Side-chain substitutions in a minibinder against a cyanobacterial GTP-binding protein

The surface covered by the binder consisted of several β-strands, the loops beside them and a short stretch of helix, with aliphatic and aromatic side chains lying among polar and basic ones. It belonged to a GTP-binding protein from Cyanophyceae, and the binder was a 64-residue chain of three helices. All structures and binding effects described here came from computational prediction, and none was measured.

Target sequence: MQTLSKKICLVGDYAVGKTSLIRRFVDRQFSDRYLSTIGVKISRKIVPVPLPDPSLDRASERPEPMELQLLIWDVEGQTKFQRIAPSYLQGSSGAIVVADATRPDTVSHLRDHANLVRSVSPTSVVILAINKVDLMDESHKHHLQLQVETLLAGVTYSLYWTSAKSGSNVDEIFSELALSMVQPAISRGR

Starting binder sequence: EILALLAAMSREEFREFLRELRRFERYFVRTYREDGAPEDLTDLQVRLHRQTMRRYIRDYRRLH

The two are predicted to dock like this:
């Protein structure tokens, strides 16, 4: 069985929960002896993708799912070198742009972060996440939904409401990204 | 902006920054190879990283 590898990045303002989303998704975080000054951590997870594996061609009546190794780059927001984070987006096949549901200013920045990803890596698949939904009440959620509808008017990003604490939509957002990155460009049409 | 960061760095701080970028390269190369990433993917990432480092060196010299 042949496994494809793709680099993805998590992007977003300080303390929106990028690292927590990764920890919830991966079975094991690497204990990195390299941590501090640059503040980038790489994690990995192999995910199944429901597309046929190209190396298993022929008349398979029941094609096996492909496996995709995600190499997940997380830029921690507590280093003096955080401003070099855009250079780490290079070579990415996809990105998750994360905001914090409890901090509307981070939600207002989603489009700018997504644009930055596309400017550095124009072919990357970008999916948006509004994290920490477990801390919202219904009134806050209603107001935030209106903000998001206005922010994203006229654009077609996939968006998930996530919680690293409860696990809501965590596996789903990574699976959606994986699938979108391996589909032929013609099938992604938009 | 990266240019503002570079402009604010002393020469010693910039040398430390470059040392950390070289350590980071060794880290991600080791991580990719231990995980069985294809060699062309690893080589691409190294090439991009080194291009970025060369750009930082050039920009630092221009600012100082």
């Amino acid at each position: 069985m042949q496994t494809l590898s793709k680099k993805i990045c998590l992007v977003g303002d300080y303390a929106v929960g990028k690292t927590s989303l990764i920890r919830r998704f991966v079975d094991r975080q690497f204990s990195d002896r390299y941590l501090s000054t640059i503040g980038v951590k790489i994690s990995r997870k192999i995910v199944p993708v429901p597309l046929p594996d190209p190396s298993l061609d022929r008349a398979s009546e029941r094609p096996e799912p492909m496996e995709l190794q995600l190499l997940i780059w997380d830029v921690e927001g507590q280093t003096k070198f955080q401003r070099i984070a855009p250079s780490y987006l290079q070579g990415s096949s996809g990105a998750i742009v994360v905001a914090d549901a409890t901090r509307p200013d981070t939600v207002s920045h989603l489009r700018d972060h997504a644009n930055l990803v596309r400017s550095v890596s124009p072919t990357s698949v970008v999916i948006l996440a509004i994290n920490k939904v477990d801390l919202m009440d219904e009134s806050h959620k209603h107001h935030l939904q209106l903000q998001v509808e206005t922010l994203l008017a006229g654009v077609t990003y996939s968006l998930y409401w996530t919680s690293a604490k409860s696990g809501s939509n965590v596996d789903e957002i990574f699976s959606e990204l994986a699938l979108s990155m391996v589909q032929p460009a013609i099938s992604r049409g938009r | 902006e990266i240019l503002a960061l570079l402009a604010a760095m002393s020469r010693e701080e910039f040398r430390e920054f470059l040392r950390e970028l070289r350590r980071f390269e060794r880290y991600f190369v080791r991580t990719y190879r231990e995980d069985g990433a294809p060699e062309d993917l690893t080589d691409l990432q190294v090439r991009l990283h080194r291009q970025t480092m060369r750009r930082y060196i050039r920009d630092y010299r221009r600012l100082h």

Each mutant carried one binder substitution and was compared with the current lead, initially the starting design.

1. R23A shortened an arginine in the binder's second helix that had no persistent contact with the target. Upon this substitution, the complex was predicted to form about as readily, and the starting design remained the lead. Ala23 only grazed target Leu35, consistent with a position that contributed little in this setting.

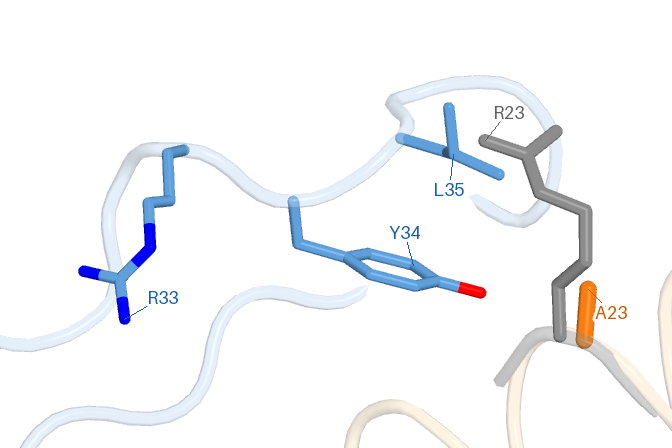
R23A near target Arg33, Tyr34 and Leu35, with the old side chain gray, the new one orange and target residues blue. Only one of the repeated predictions is pictured each time, with dashes for its possible hydrogen bonds; a bond that most other predictions lack is treated as absent in the text.

2. L5E placed an acid in the first helix, where leucine had brushed target Lys80, Phe81, Arg83 and Ile84. Set against the current lead, the mutant showed superior predicted binding and replaced it. Glu5 lay against target Arg83 and formed a salt bridge with it. Charge pairing probably outweighed the contacts lost between binder Ile2 and target Ile84, and between binder Tyr56 and target Ile84 and Ser87.

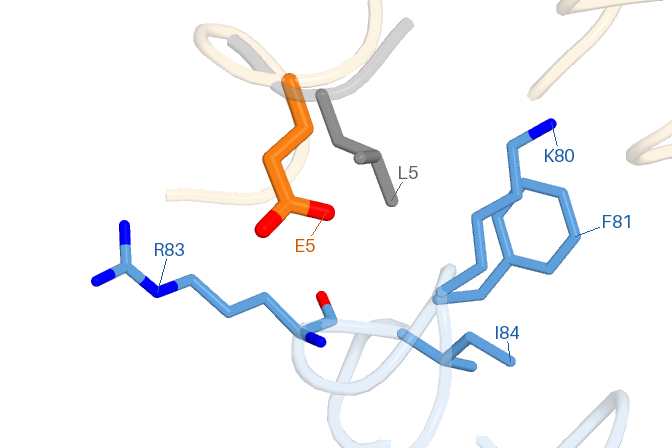
L5E beside target Lys80, Phe81, Arg83 and Ile84.

3. E5R reversed the charge of the glutamate paired with target Arg83. Carrying it, the modelled complex appeared less stable than that of the current lead. Arg5 still touched target Arg83, but the salt bridge had given way to neighboring positive charges, which presumably repelled each other.

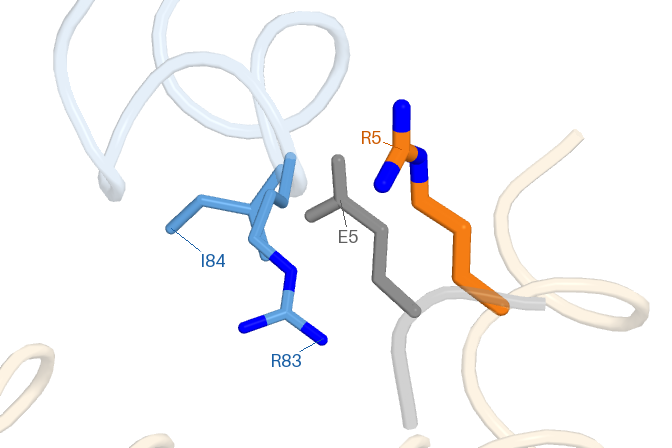
E5R beside target Arg83 and Ile84.

4. E5I exchanged the same salt-bridging glutamate for a branched hydrocarbon. The predicted interaction lost strength against the current lead, so Glu5 stayed. Isoleucine rested against target Arg83 without compensating its charge, suggesting that the advantage of glutamate lay in its carboxylate more than in contact alone.

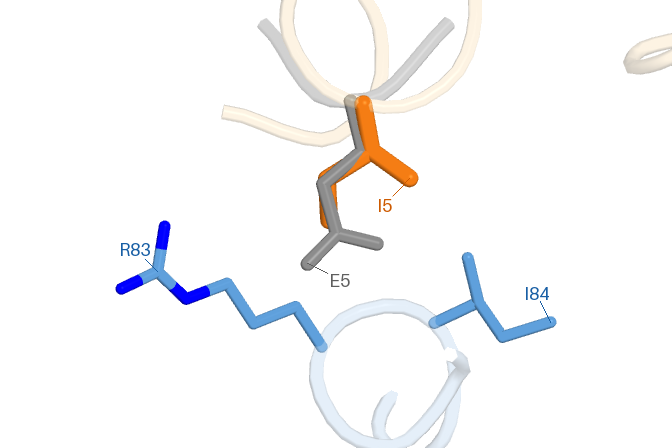
E5I with target Arg83 and Ile84.

5. F24R replaced a second-helix ring that lay against target Ile38, Val40 and Trp73. Under this substitution, the computed interface became weaker, and Phe24 was kept. Arg24 hydrogen-bonded to the backbone of target Ile38, but the ring's packing disappeared. A polar bond was apparently poor compensation for uncovering a hydrophobic patch.

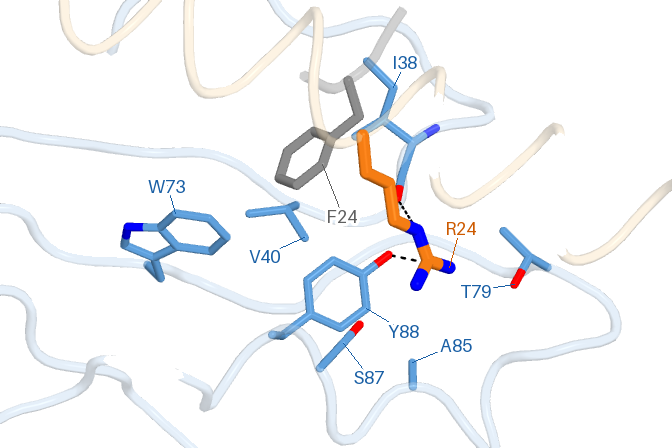
F24R among target Ile38, Val40, Trp73 and Tyr88.

6. L48S put a small polar residue in the third helix, where leucine had leaned on target Gln90. Upon this change, the complex was predicted to form far less readily, and the lead stood. The mutant could not be placed reliably on the target, so its contacts were unknown. Leucine may have supplied both nonpolar packing and helix stability.

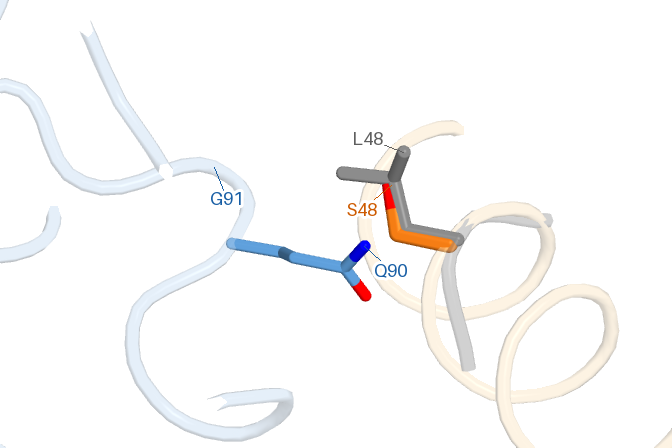
L48S overlaid on the earlier design's pose, beside target Gln90 and Gly91.

7. R23A was made again, now alongside Glu5, with the arginine still lacking a steady target partner. Compared with the current lead, its predicted binding was far superior, and it became the new lead. Ala23 only skimmed target Tyr34 and Thr37, while binder Tyr27 gained contact with target Ser36 and binder Tyr32 with target Ile42. Removing a long cation may have let the helix settle more closely, although the contacts did not explain why the two backgrounds responded so differently.

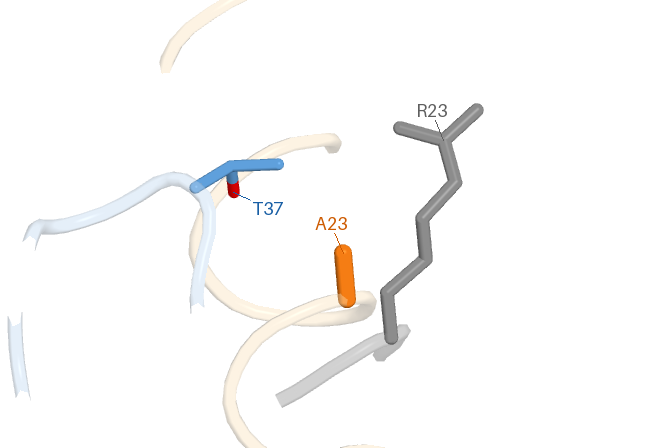
R23A near target Thr37.

8. Y32F removed the hydroxyl from a second-helix tyrosine that touched target Ile42, Leu71 and Trp73 and hydrogen-bonded to that tryptophan. With phenylalanine, the modelled complex appeared far less stable than that of the current lead, and Tyr32 was retained. No dependable binding geometry emerged. Because the ring was preserved, loss of the hydrogen bond was the likeliest cause.

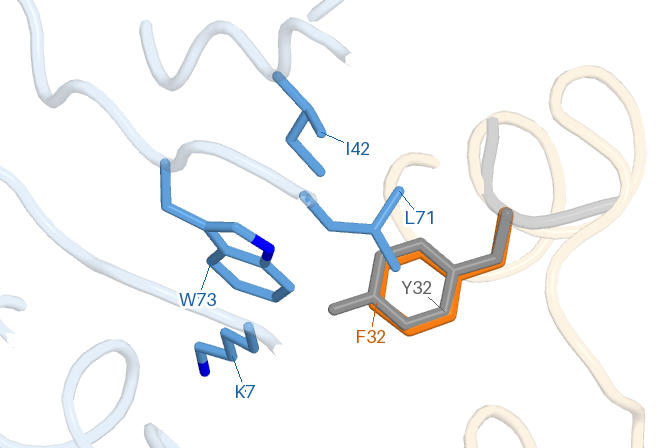
Y32F with target Lys7, Ile42, Leu71 and Trp73.

9. I2E introduced another acid into the first helix, replacing an isoleucine that rested on target Arg83. The computed interaction lost much strength against the current lead, which was kept. The binder shifted, with Glu2 touching target Ile84 and hydrogen-bonding to Ser87, while binder Phe17 and Tyr56 left target Arg83. Proximity to an arginine was seemingly not enough to make an acid useful.

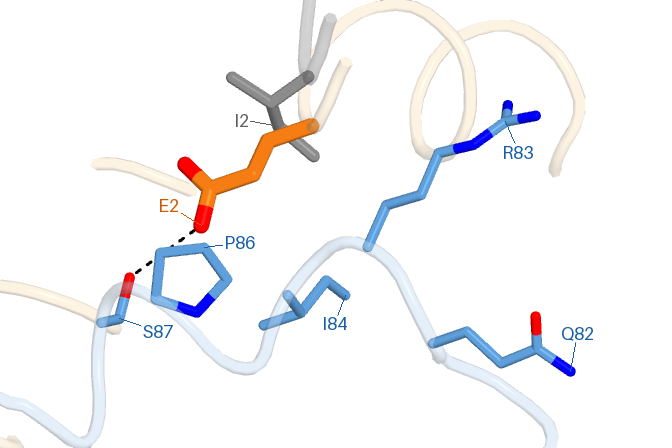
I2E near target Gln82, Arg83, Ile84 and Ser87.

10. T52N substituted an amide for the third-helix threonine that hydrogen-bonded to target Gln90. Under T52N, the predicted interface became weaker, and threonine stayed. Asn52 also bonded to Gln90, but contacts changed elsewhere, including loss of the bond from binder His49 to target Ser87. The local contact did not explain the result, though asparagine's different reach might have disturbed its neighbors.

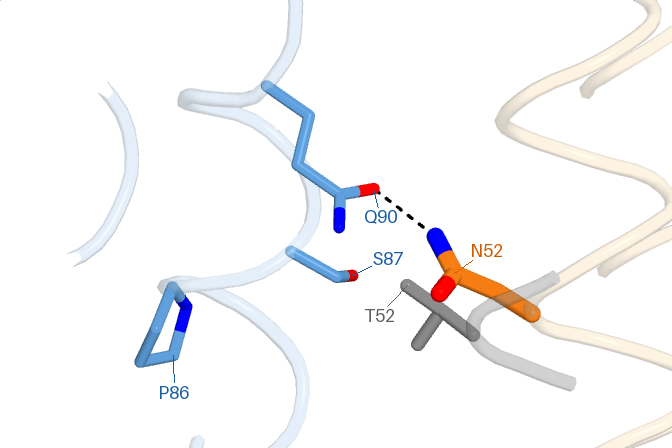
T52N beside target Pro86, Ser87 and Gln90.

11. A23P altered the second-helix alanine that lightly touched target Tyr34 and Thr37. Upon this substitution, the complex was expected to form far less readily, and Ala23 remained. The mutant's position on the target was uncertain. Unlike arginine and alanine, proline lacks the backbone amide hydrogen needed within a helix, so it probably distorted this central binding element.

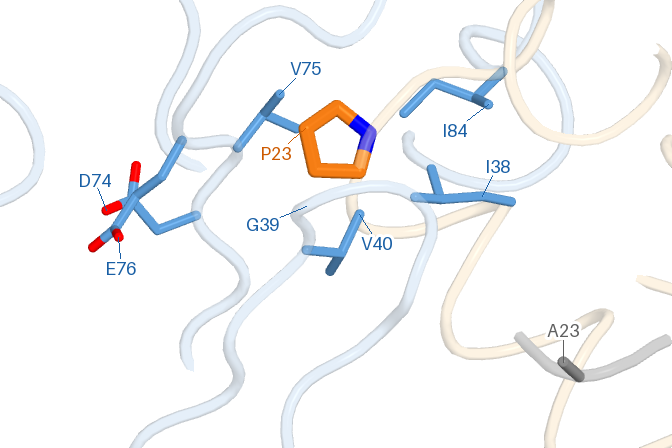
A23P overlaid on the earlier design's pose, near target Ile38, Gly39 and Val40.

12. L48N exchanged the leucine lying against target Gln90 for a polar residue of similar size. Set against the current lead, the mutant was far inferior in predicted binding and was dropped. As with serine, no trustworthy arrangement was obtained. Size alone thus seemed insufficient, pointing to leucine's hydrophobicity, its preference for helices, or both.

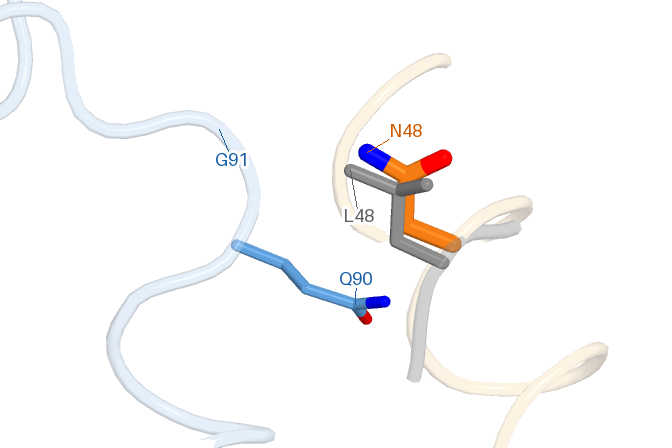
L48N beside target Gln90 and Gly91.

13. T31M lengthened a second-helix side chain that sat against target Ile42. Carrying methionine, the modelled complex appeared much less stable, and the current lead was unchanged. Met31 still reached Ile42, but the binder moved, its Ile2 and Phe17 leaving target Arg83 and its Tyr27 leaving target Ser36. The site probably had room only for a compact residue.

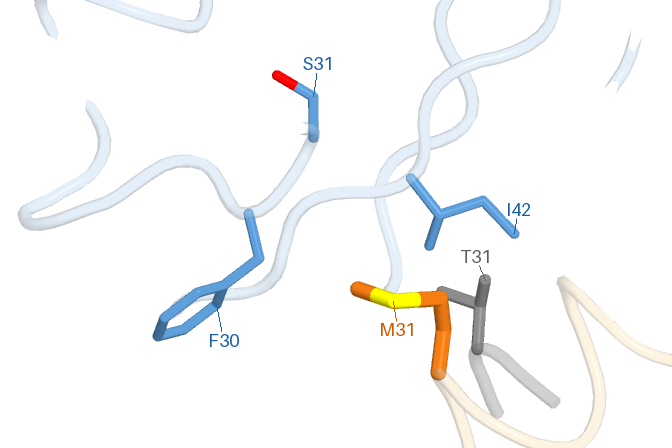
T31M with target Phe30, Ser31 and Ile42.

14. F17Q replaced a second-helix phenylalanine in contact with target Arg83. The predicted interaction lost a great deal of strength against the current lead, so Phe17 was kept. In a displaced binder, Gln17 hydrogen-bonded to target Thr37 and touched Phe81, while binder Tyr32 parted from target Ile42. Aromatic rings associate well with arginine, and this one may have helped orient the binder.

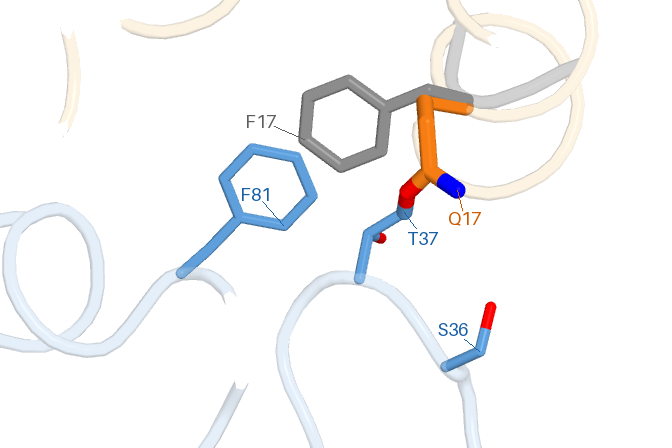
F17Q with the old binder overlaid on the new pose, near target Ser36, Thr37 and Phe81.

15. D35L changed an aspartate near the end of the second helix that touched target Arg44 and Leu71, formed a salt bridge with Arg44 and bonded through its backbone to target Gln69. Under D35L, the computed interface became stronger, and the mutant took over as the current lead. Binder Leu35 lay along target Ile42, Ser43 and Arg44, its backbone now hydrogen-bonding to Arg44. Binder Tyr27 also gained packing and a hydrogen bond with target Val40. Closer coverage of the strand plausibly outweighed the lost salt bridge.

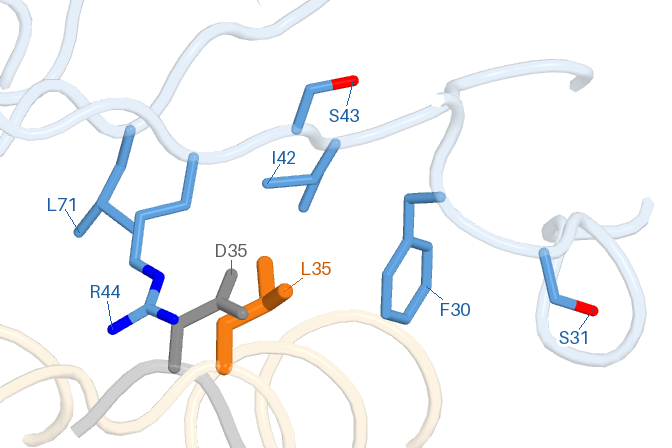
D35L among target Ile42, Ser43, Arg44 and Leu71.

16. Q45Y replaced a third-helix glutamine that lay against target Lys7 and Trp73 and hydrogen-bonded to Lys7 and the backbone of target Gln90. Upon this substitution, the complex was predicted to form far less readily, and Gln45 stayed. Tyr45 made only glancing contact with Lys7 and Gln90. The bulky ring presumably could not reproduce the donor and acceptor geometry of the amide.

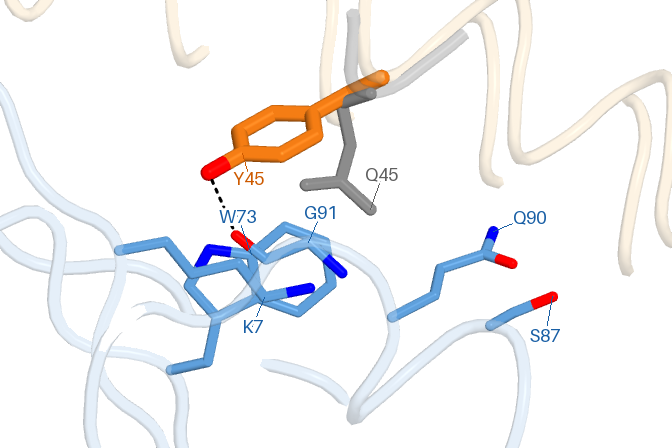
Q45Y with target Lys7, Trp73 and Gln90.

17. A37Q enlarged an alanine in the loop after the second helix, where it touched target Leu71. Set against the current lead, the mutant showed inferior predicted binding and was not adopted. Gln37 kept that contact and hydrogen-bonded to target Ser5 and Gln69. However, binder Pro38 and Leu41 lost target Ser5, and binder Leu35 lost target Ile42, so the new bonds apparently cost more in packing than they returned.

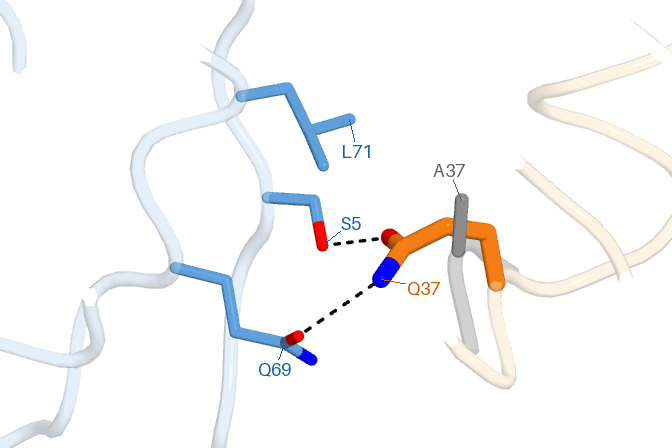
A37Q beside target Ser5, Gln69 and Leu71.

The best design overall was mutant 15, carrying L5E+R23A+D35L. It was predicted to bind far better than the starting design, and its interface was modelled with confidence.

Final binder sequence: EILAELAAMSREEFREFLRELRAFERYFVRTYRELGAPEDLTDLQVRLHRQTMRRYIRDYRRLH

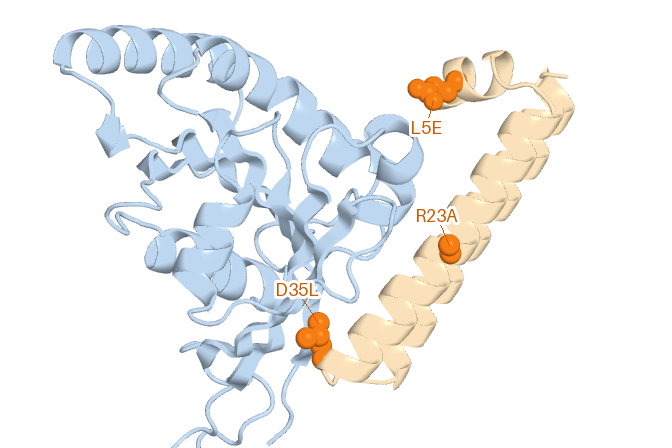
The whole final complex, with the target pale blue, the binder pale orange and the side chains of L5E+R23A+D35L as orange spheres.

Over the target's strands, the predictions favored close nonpolar coverage with well-placed hydrogen bonds. On the binder, this meant aromatic Phe24 and Tyr27 over target Val40, compact Thr31 and hydrophobic Leu35 beside target Ile42, the Tyr32 hydroxyl at target Trp73, and the Gln45 amide between target Lys7 and Gln90. Binder Leu48 and Thr52 were also preferred against that glutamine. Around target Arg83, the favored arrangement was an acid at binder position 5 supported by nonpolar Ile2 and Phe17.

Alanine suited binder position 37 and, once Glu5 was present, position 23. The predictions disfavored a positive charge at position 5, proline within the second helix, larger residues at 31, 37 and 45, and polar replacements at 2, 17, 24 and 48, even where these offered a new hydrogen bond.